The target is an XRE-family DNA-binding transcriptional regulator from Paenibacillaceae, possibly a single domain of it.

Target sequence: MLIWMLRSLMADRGIWSGAELARLLEERAGYRLSAPSISALLTQQPRQMKADTLDALCTALDCTPGELWRHTPRGQAEGA

Starting antibody Fv, with VH and VL each numbered sequentially: VH: QVQLQQSDAELVKPGASVKISCKASGYRFTHILMHWVKQKPEQGLEWIGYINIGNGDTKYNEKFKGKATLTADKSSSTAYMQLNSLTSEDSAVYFCKMGASGYWGQGTTLTVSS VL: DIVMTQSQKFMSTSLGNRVSVTCKASQNIGYGVAWFQQKPGQSPKTLIYSATILFSGVPDRFTGSGSGTDFTLTINNVQSEDLAEYFCQQYLKPPLTFGGGTKLEIK

Folding the sequences together gives this model.
Amino acid sequence: MLIWMLRSLMADRGIWSGAELARLLEERAGYRLSAPSISALLTQQPRQMKADTLDALCTALDCTPGELWRHTPRGQAEGA
Amino acid sequence: QVQLQQSDAELVKPGASVKISCKASGYRFTHILMHWVKQKPEQGLEWIGYINIGNGDTKYNEKFKGKATLTADKSSSTAYMQLNSLTSEDSAVYFCKMGASGYWGQGTTLTVSS
Amino acid sequence: DIVMTQSQKFMSTSLGNRVSVTCKASQNIGYGVAWFQQKPGQSPKTLIYSATILFSGVPDRFTGSGSGTDFTLTINNVQSEDLAEYFCQQYLKPPLTFGGGTKLEIK
């Protein structure tokens, strides 16, 4: 099972809005996402994403892909 | 192996100020927030605010603006909270906490007594 | 401000049972919930973050579930050391806010 950790990583870093995230993506990764794309990342778990988007998010947040997409092996995610 | 070590308990008089420290070890600091939390006996937990130790940015719960001042020393990995104009309502245990989901300090008991 | 409500202030159970502590947010917070355990005279300890992810060193008999507004901490096979107060907290949006707590007693 994959869990989308974007909002948690943002919270740990004091990033509370899509506008702040967009600014960091541009400043730290040279990467631009539309406001609707940012909003989608904040409100839902992506079903797919470009490698460049993943790289830019990890760069902007100073995190690894595994921190952004938390994997729990199937059969171990009990309690739901 | 993240460890947060807070300064010792304080007994102070009304009207005084106090500065509580929280020294962090065992991790990389520059992007993770240090939060401060108040707990009075038999009461819930209240978020005071945070500081980004790396750049000094702060955010405060409106309830604690003017009461609490958060600072940090990046070179020593230490966050500070100063509480001003102390009253008996400020008597509590104060915790530092690393990150939103993170590690807790051991707490610093503040007693304000006339 | 986002209000976190733990409607059960006290709960009683027996050793080996399953118990569930609930927490309700006043608005949708996705997975932005942590659960803490606090024993008398101790600092809180993080059990769960991101609603479902077990914090390092926490026994796997603790599980978290829910998203949006309704969240549950479940303790399976309750042990005597689980006698504590349990708090939820939202960390999606400042001001960060805590639930009022649920004290677990073991009979």

All structures and binding changes described here come from computer prediction, and none has been measured in the lab.

Step 1. What happens when the starting design receives VH p.Arg28Ser / VL p.Pro94Leu, in CDR-H1 and CDR-L3?

Result: Predicted affinity increases. VH Arg28 only grazes target Asp62, and the short serine makes no lasting contact. VL position 94 rests against target Trp16 both as proline and as leucine, while VL Tyr49 loses its contact with target Met5 and its hydrogen bond to target Arg70. Leucine reaches farther than proline and may cover the tryptophan ring better, but the two changes arrive together, so neither can take the credit alone. Both are carried forward in the new running best.

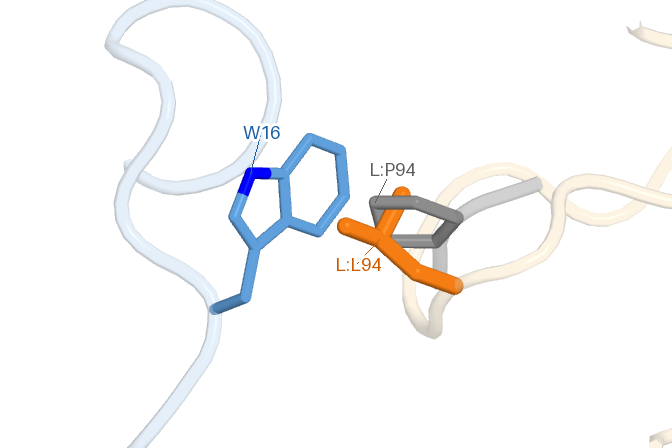
VL p.Pro94Leu beside target Trp16, with the old side chain in gray, the new one in orange and the target in blue. Only one of the repeated predictions is pictured each time, with dashes for its possible hydrogen bonds; some don't hold up in repeat predictions, and the text doesn't count them.

Step 2. How does the running best respond to VL p.Leu96Phe in CDR-L3?

Result: The variant is predicted to bind much worse. VL Leu96 lies against target Trp16, and so does phenylalanine, so the contacts alone do not explain the drop. Pairing an aromatic ring with tryptophan can be favorable, but VH Tyr50 and VL Leu94 also gather around this residue, and a larger, stiffer side chain may fit poorly among them. Leu96 stays.

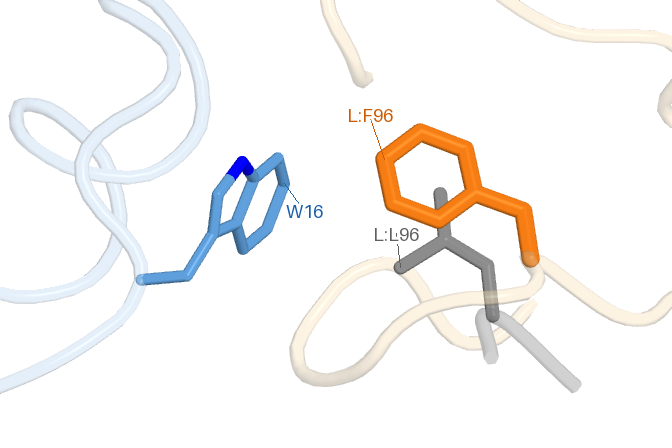
VL p.Leu96Phe next to target Trp16.

Step 3. What is the effect of VH p.Leu33Asp / VL p.Tyr91Ala, in CDR-H1 and CDR-L3?

Result: Predicted affinity falls sharply, and the model no longer places the antibody with confidence. In the running best, VH Leu33 leans on target Asp12, while VL Tyr91 both touches and hydrogen-bonds to target Ser8, on the same helix. Aspartate would put a negative charge beside another negative charge, and alanine removes the tyrosine's ring and hydroxyl. Either could be responsible, and neither is kept.

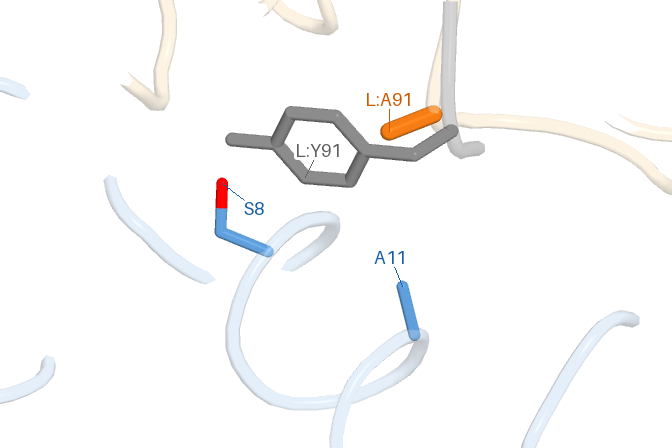
VL p.Tyr91Ala with target Ser8 and Ala11, the variant laid onto the earlier design's pose.

Step 4. What follows from VL p.Leu54Asp / p.Leu92Thr, in CDR-L2 and CDR-L3?

Result: Predicted affinity is about the same. VL Leu54 only brushes Ala80 at the end of the target chain, and aspartate finds no regular partner. VL Leu92 lies along target Arg7, whereas Thr92 meets that residue through a backbone hydrogen bond. VL Tyr49 also regains its contacts with target Met5 and Arg70. These gains and losses may offset each other or may simply be minor. The running best is unchanged.

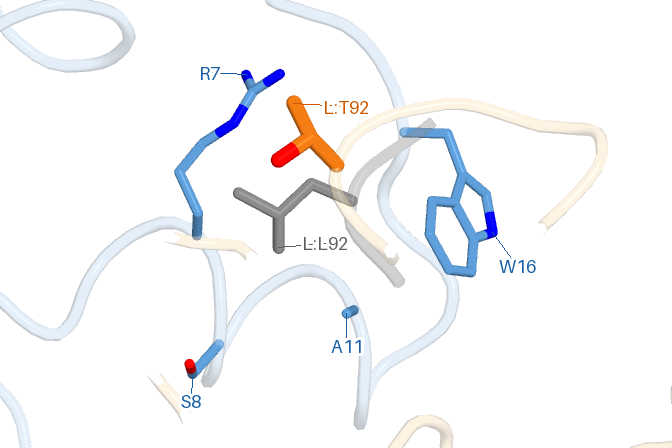
VL p.Leu92Thr with target Arg7, Ser8, Ala11 and Trp16.

Step 5. How does the design fare with VH p.Leu33Ile / VL p.Asn28Ser, in CDR-H1 and CDR-L1?

Result: It is predicted to bind worse. VH Ile33 touches target Asp12, Arg13 and Gly14, where leucine touches only Asp12, and VL Tyr49 recovers its hydrogen bond to target Arg70. However, VL Ser50 loses both its contact with target Met5 and its hydrogen bond to target Ser8. VL position 28 stays clear of the target with either residue, which makes isoleucine the likelier cause, though it is not tested alone. Its branch close to the backbone may alter how the helix seats. Touching more residues does not guarantee a better fit, and both changes are dropped.

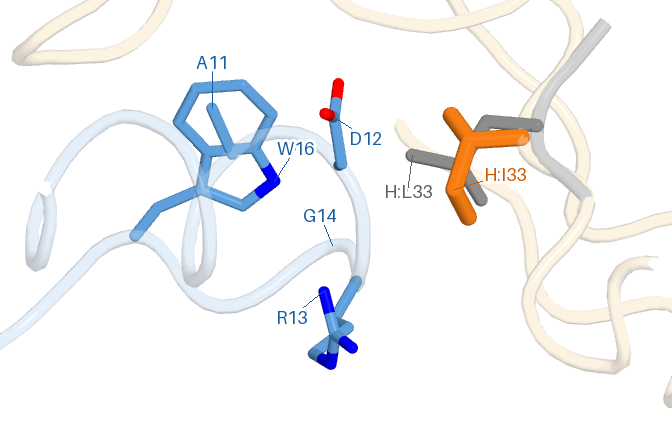
VH p.Leu33Ile near target Asp12, Arg13 and Gly14.

Step 6. What does VH p.Leu33Ile / VL p.Tyr91Thr do to the running best?

Result: There is a large decrease in predicted affinity, with no reliable arrangement of the complex. The contacts at stake are again VH Leu33 with target Asp12 and VL Tyr91 with target Ser8. Since the Ile33 variant in step 5 still docks, the further damage probably comes from replacing Tyr91. Threonine keeps a hydroxyl but has neither the reach nor the broad surface of tyrosine. The pair is discarded.

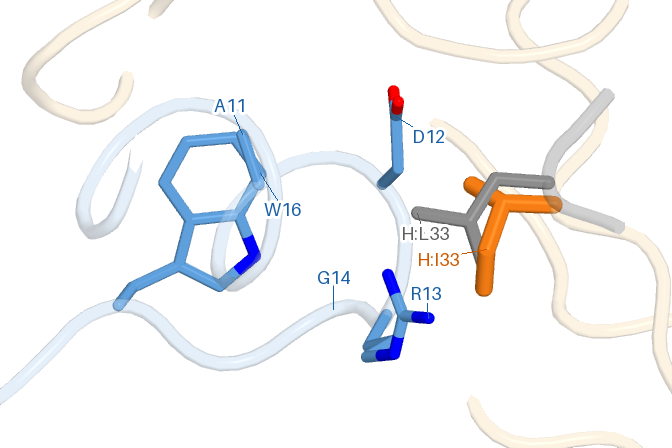
VH p.Leu33Ile with target Ala11, Asp12, Arg13, Gly14 and Trp16.

Step 7. What comes of VH p.Leu33Asp / VL p.Tyr91Phe?

Result: This variant is expected to bind far worse, and its position on the target is uncertain. Phenylalanine preserves the ring that meets target Ser8 but lacks the hydroxyl, while VH Asp33 would again face the like charge of target Asp12. Keeping a ring at VL position 91 is therefore not enough in the presence of Asp33, though this does not show that the hydroxyl is essential. VH Leu33 and VL Tyr91 both remain.

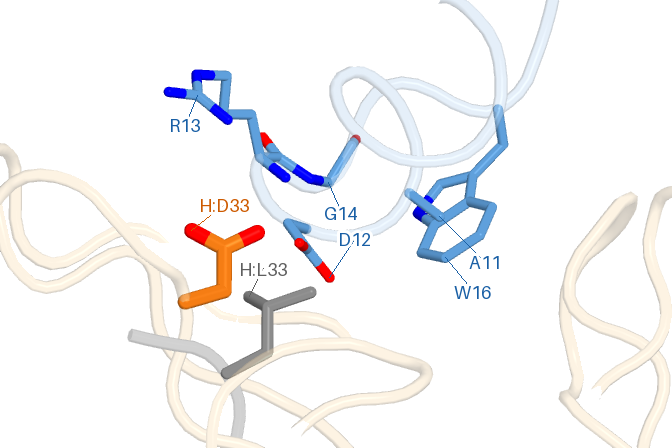
VH p.Leu33Asp alongside target Ala11, Asp12, Arg13, Gly14 and Trp16.

Step 8. What happens with VL p.Gly30Leu in CDR-L1?

Result: The design is predicted to bind better. VL Gly30 has no side chain and no lasting contact, whereas leucine reaches target Thr43, in a helix distinct from the one bearing Ser8 and Asp12. The antibody shifts on the target, and VL Tyr49 regains its hydrogen bond to target Arg70. This lone change earns the credit, although the benefit could come from the added nonpolar contact, the new seating or both. Leu30 joins the running best.

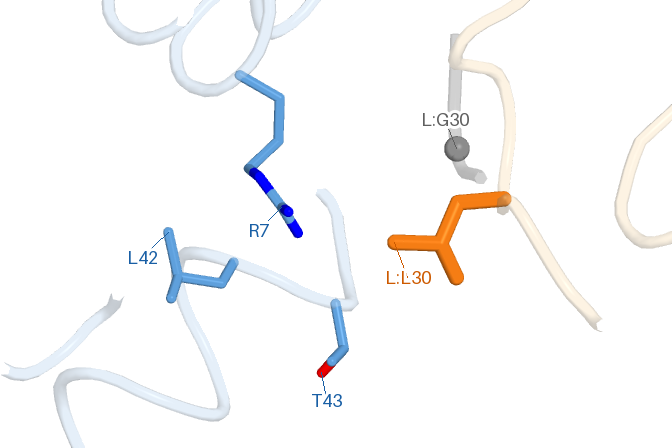
VL p.Gly30Leu with target Arg7, Leu42 and Thr43.

Step 9. What is the outcome of VL p.Lys93Gln in CDR-L3?

Result: Predicted affinity hardly moves. VL Lys93 does not engage the target consistently, and glutamine merely skims target Trp16. Although its neighbor Leu94 meets that tryptophan, position 93 seems to sit at the margin, where exchanging a positive charge for a neutral amide matters little. Lys93 is retained.

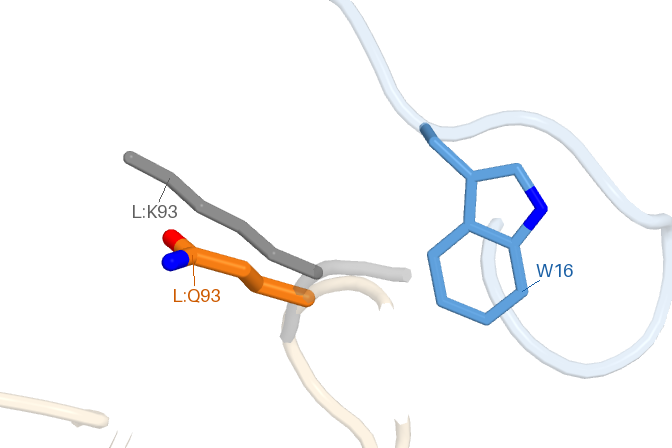
VL p.Lys93Gln near target Trp16.

Step 10. How does VL p.Tyr31Asn / p.Gly32Leu, in CDR-L1, affect the design?

Result: Predicted affinity increases. Neither original residue holds a contact with the target. VL Asn31 now lightly touches target Ile3 and Trp4, and VL Leu32 settles against target Arg7 and Ser8, while VL Leu92 gives up its contact with Arg7. Leucine plausibly fills space that glycine leaves empty, and the long aliphatic stem of arginine suits a nonpolar partner. Its contribution cannot be separated from that of the smaller residue at position 31. Both changes pass into the running best.

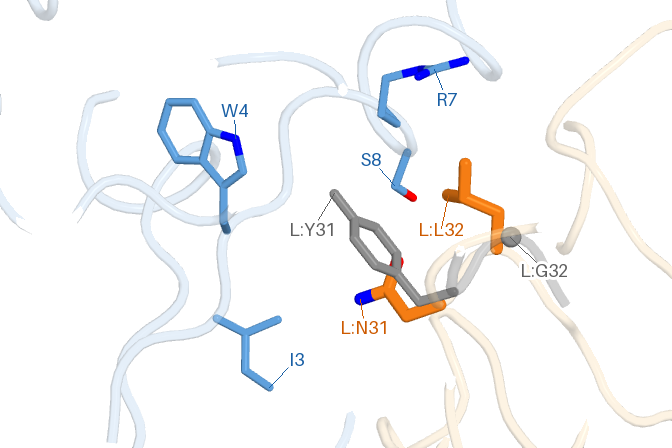
VL p.Tyr31Asn / p.Gly32Leu with target Ile3, Trp4, Arg7 and Ser8.

Step 11. What does VH p.Phe29Ser / p.His31Ile bring to CDR-H1?

Result: The variant is predicted to bind about as well as the running best. VH position 29 is out of contact before and after. VH His31 lies against target Arg13 and hydrogen-bonds to it, but isoleucine, whose side chain cannot form hydrogen bonds, only grazes target Asp12. Meanwhile VL Ser50 picks up a contact with target Met5. The histidine's interactions appear dispensable, or are compensated in this pairing. Neither change is adopted.

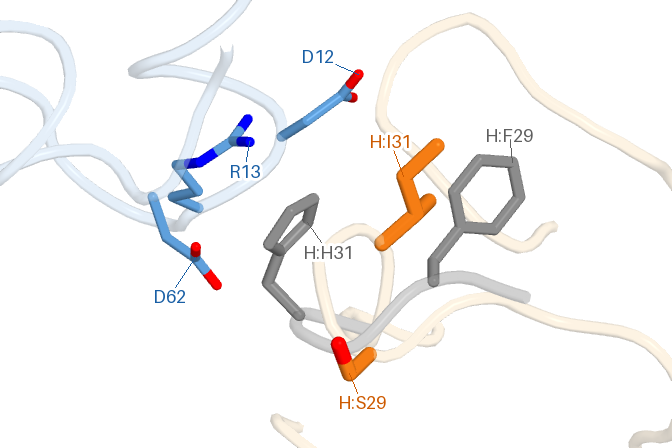
VH p.Phe29Ser / p.His31Ile with target Asp12, Arg13 and Asp62.

Step 12. What difference does VH p.Ile53Leu make in CDR-H2?

Result: Predicted binding is essentially unchanged. Neither side chain keeps in touch with the target, and the two have the same size and nonpolar character, so there is probably little for the interface to respond to. VH Ile53 stays.

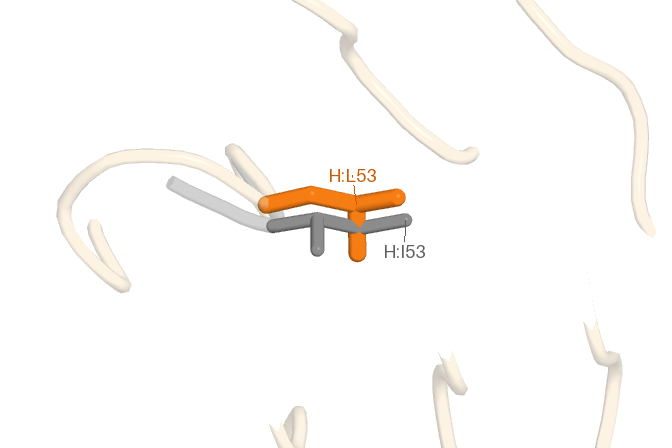
Close-up of VH p.Ile53Leu, with no target residue near enough to draw.

Step 13. How does the running best take VL p.Val33Leu in CDR-L1?

Result: Predicted affinity holds level. Unlike the adjacent Leu32, VL position 33 does not meet the target, even with the longer side chain. Elsewhere, VH His31 loses its hydrogen bond to target Arg13 at no evident cost, which agrees with step 11 in suggesting that this bond contributes little. Val33 is kept.

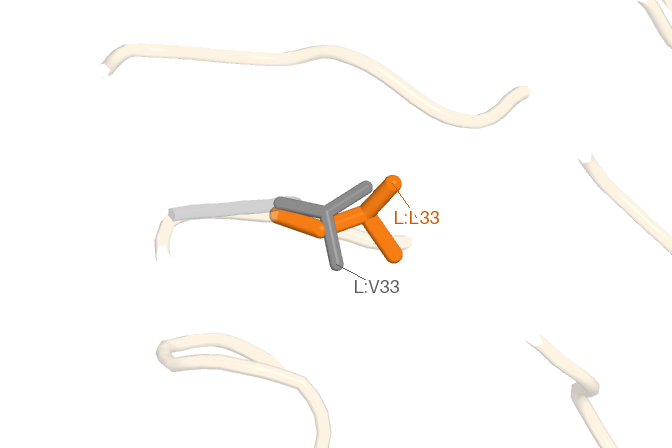
Close-up of VL p.Val33Leu, with no target residue within drawing range.

Step 14. What is the effect of VL p.Thr52Val in CDR-L2?

Result: No clear change in affinity is predicted. Threonine and valine have nearly the same shape, and both make only glancing contact with target Ile3. Swapping a hydroxyl for a methyl group might suit that nonpolar neighbor, but the contact is apparently too slight to matter. The running best keeps Thr52.

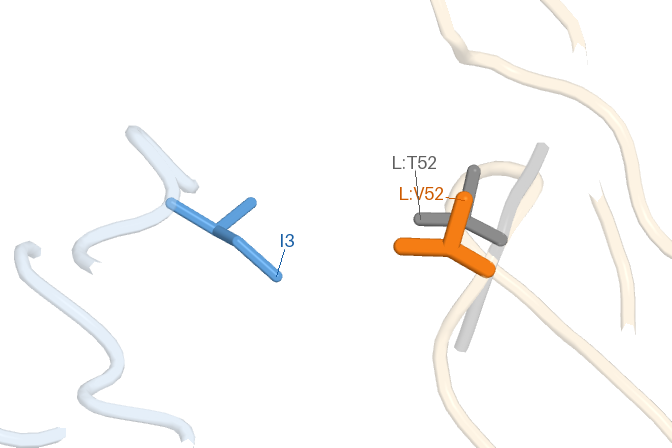
VL p.Thr52Val beside target Ile3.

Step 15. What happens with VL p.Leu54Tyr in CDR-L2?

Result: The design is expected to bind about equally well. VL Leu54 now rests against target Gly79, and tyrosine loses that contact without forming another. Together with the aspartate in step 4, this suggests that contact with the target's probably flexible tail is worth little. Leu54 remains.

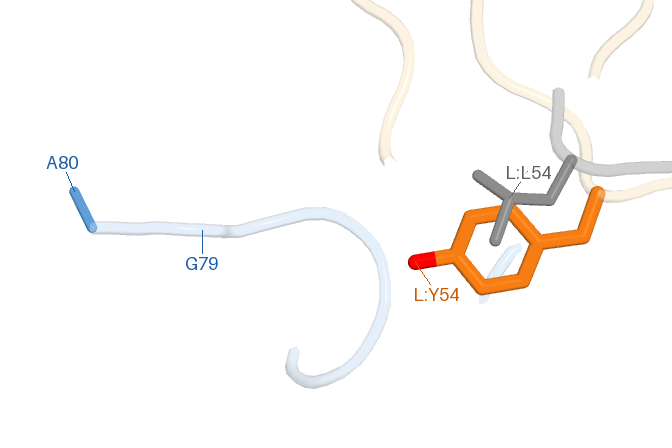
VL p.Leu54Tyr near target Gly79 and Ala80.

The best design overall is the one from step 10, carrying VH p.Arg28Ser and VL p.Gly30Leu / p.Tyr31Asn / p.Gly32Leu / p.Pro94Leu. It is predicted to bind much better than the starting design, and its interface is modelled with confidence.

Final sequence: VH: QVQLQQSDAELVKPGASVKISCKASGYSFTHILMHWVKQKPEQGLEWIGYINIGNGDTKYNEKFKGKATLTADKSSSTAYMQLNSLTSEDSAVYFCKMGASGYWGQGTTLTVSS VL: DIVMTQSQKFMSTSLGNRVSVTCKASQNILNLVAWFQQKPGQSPKTLIYSATILFSGVPDRFTGSGSGTDFTLTINNVQSEDLAEYFCQQYLKLPLTFGGGTKLEIK

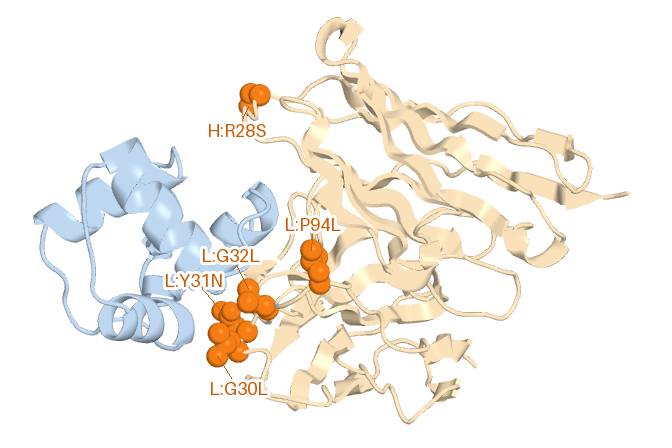
The whole final complex, with the target in pale blue, the antibody in pale orange and the side chains that differ from the start as orange spheres.

The predictions favor a binder that closely covers the target's helix from Arg7 to Arg13 and the nearby loop residue Trp16. Along the helix, they favor leucine at VL 32 against Arg7 and Ser8, tyrosine at VL 91 against Ser8, and leucine at VH 33 against Asp12 and Arg13, with VH Ala100 making a backbone hydrogen bond to Asp12. Around target Trp16, they favor leucines at VL 94 and 96 beside VH Tyr50, which supplies both surface contact and a hydrogen bond. VL Ile53 covers target Ile3, Met5 and Arg70, and VH Thr30 hydrogen-bonds to target Asp62, though Ala100, Tyr50, VL Ile53 and Thr30 are never varied.

Every predicted gain includes a leucine in place of a glycine or proline in a VL loop. That includes position 30, although its contact with target Thr43 is not a steady feature of the final model. The predictions argue against phenylalanine at VL 96 and against the tested combinations that replace VH Leu33, especially those that put aspartate beside target Asp12 or also remove VL Tyr91. They offer little reward for the changes tried at the margins, at VH 53 and VL 33, 52, 54 and 93.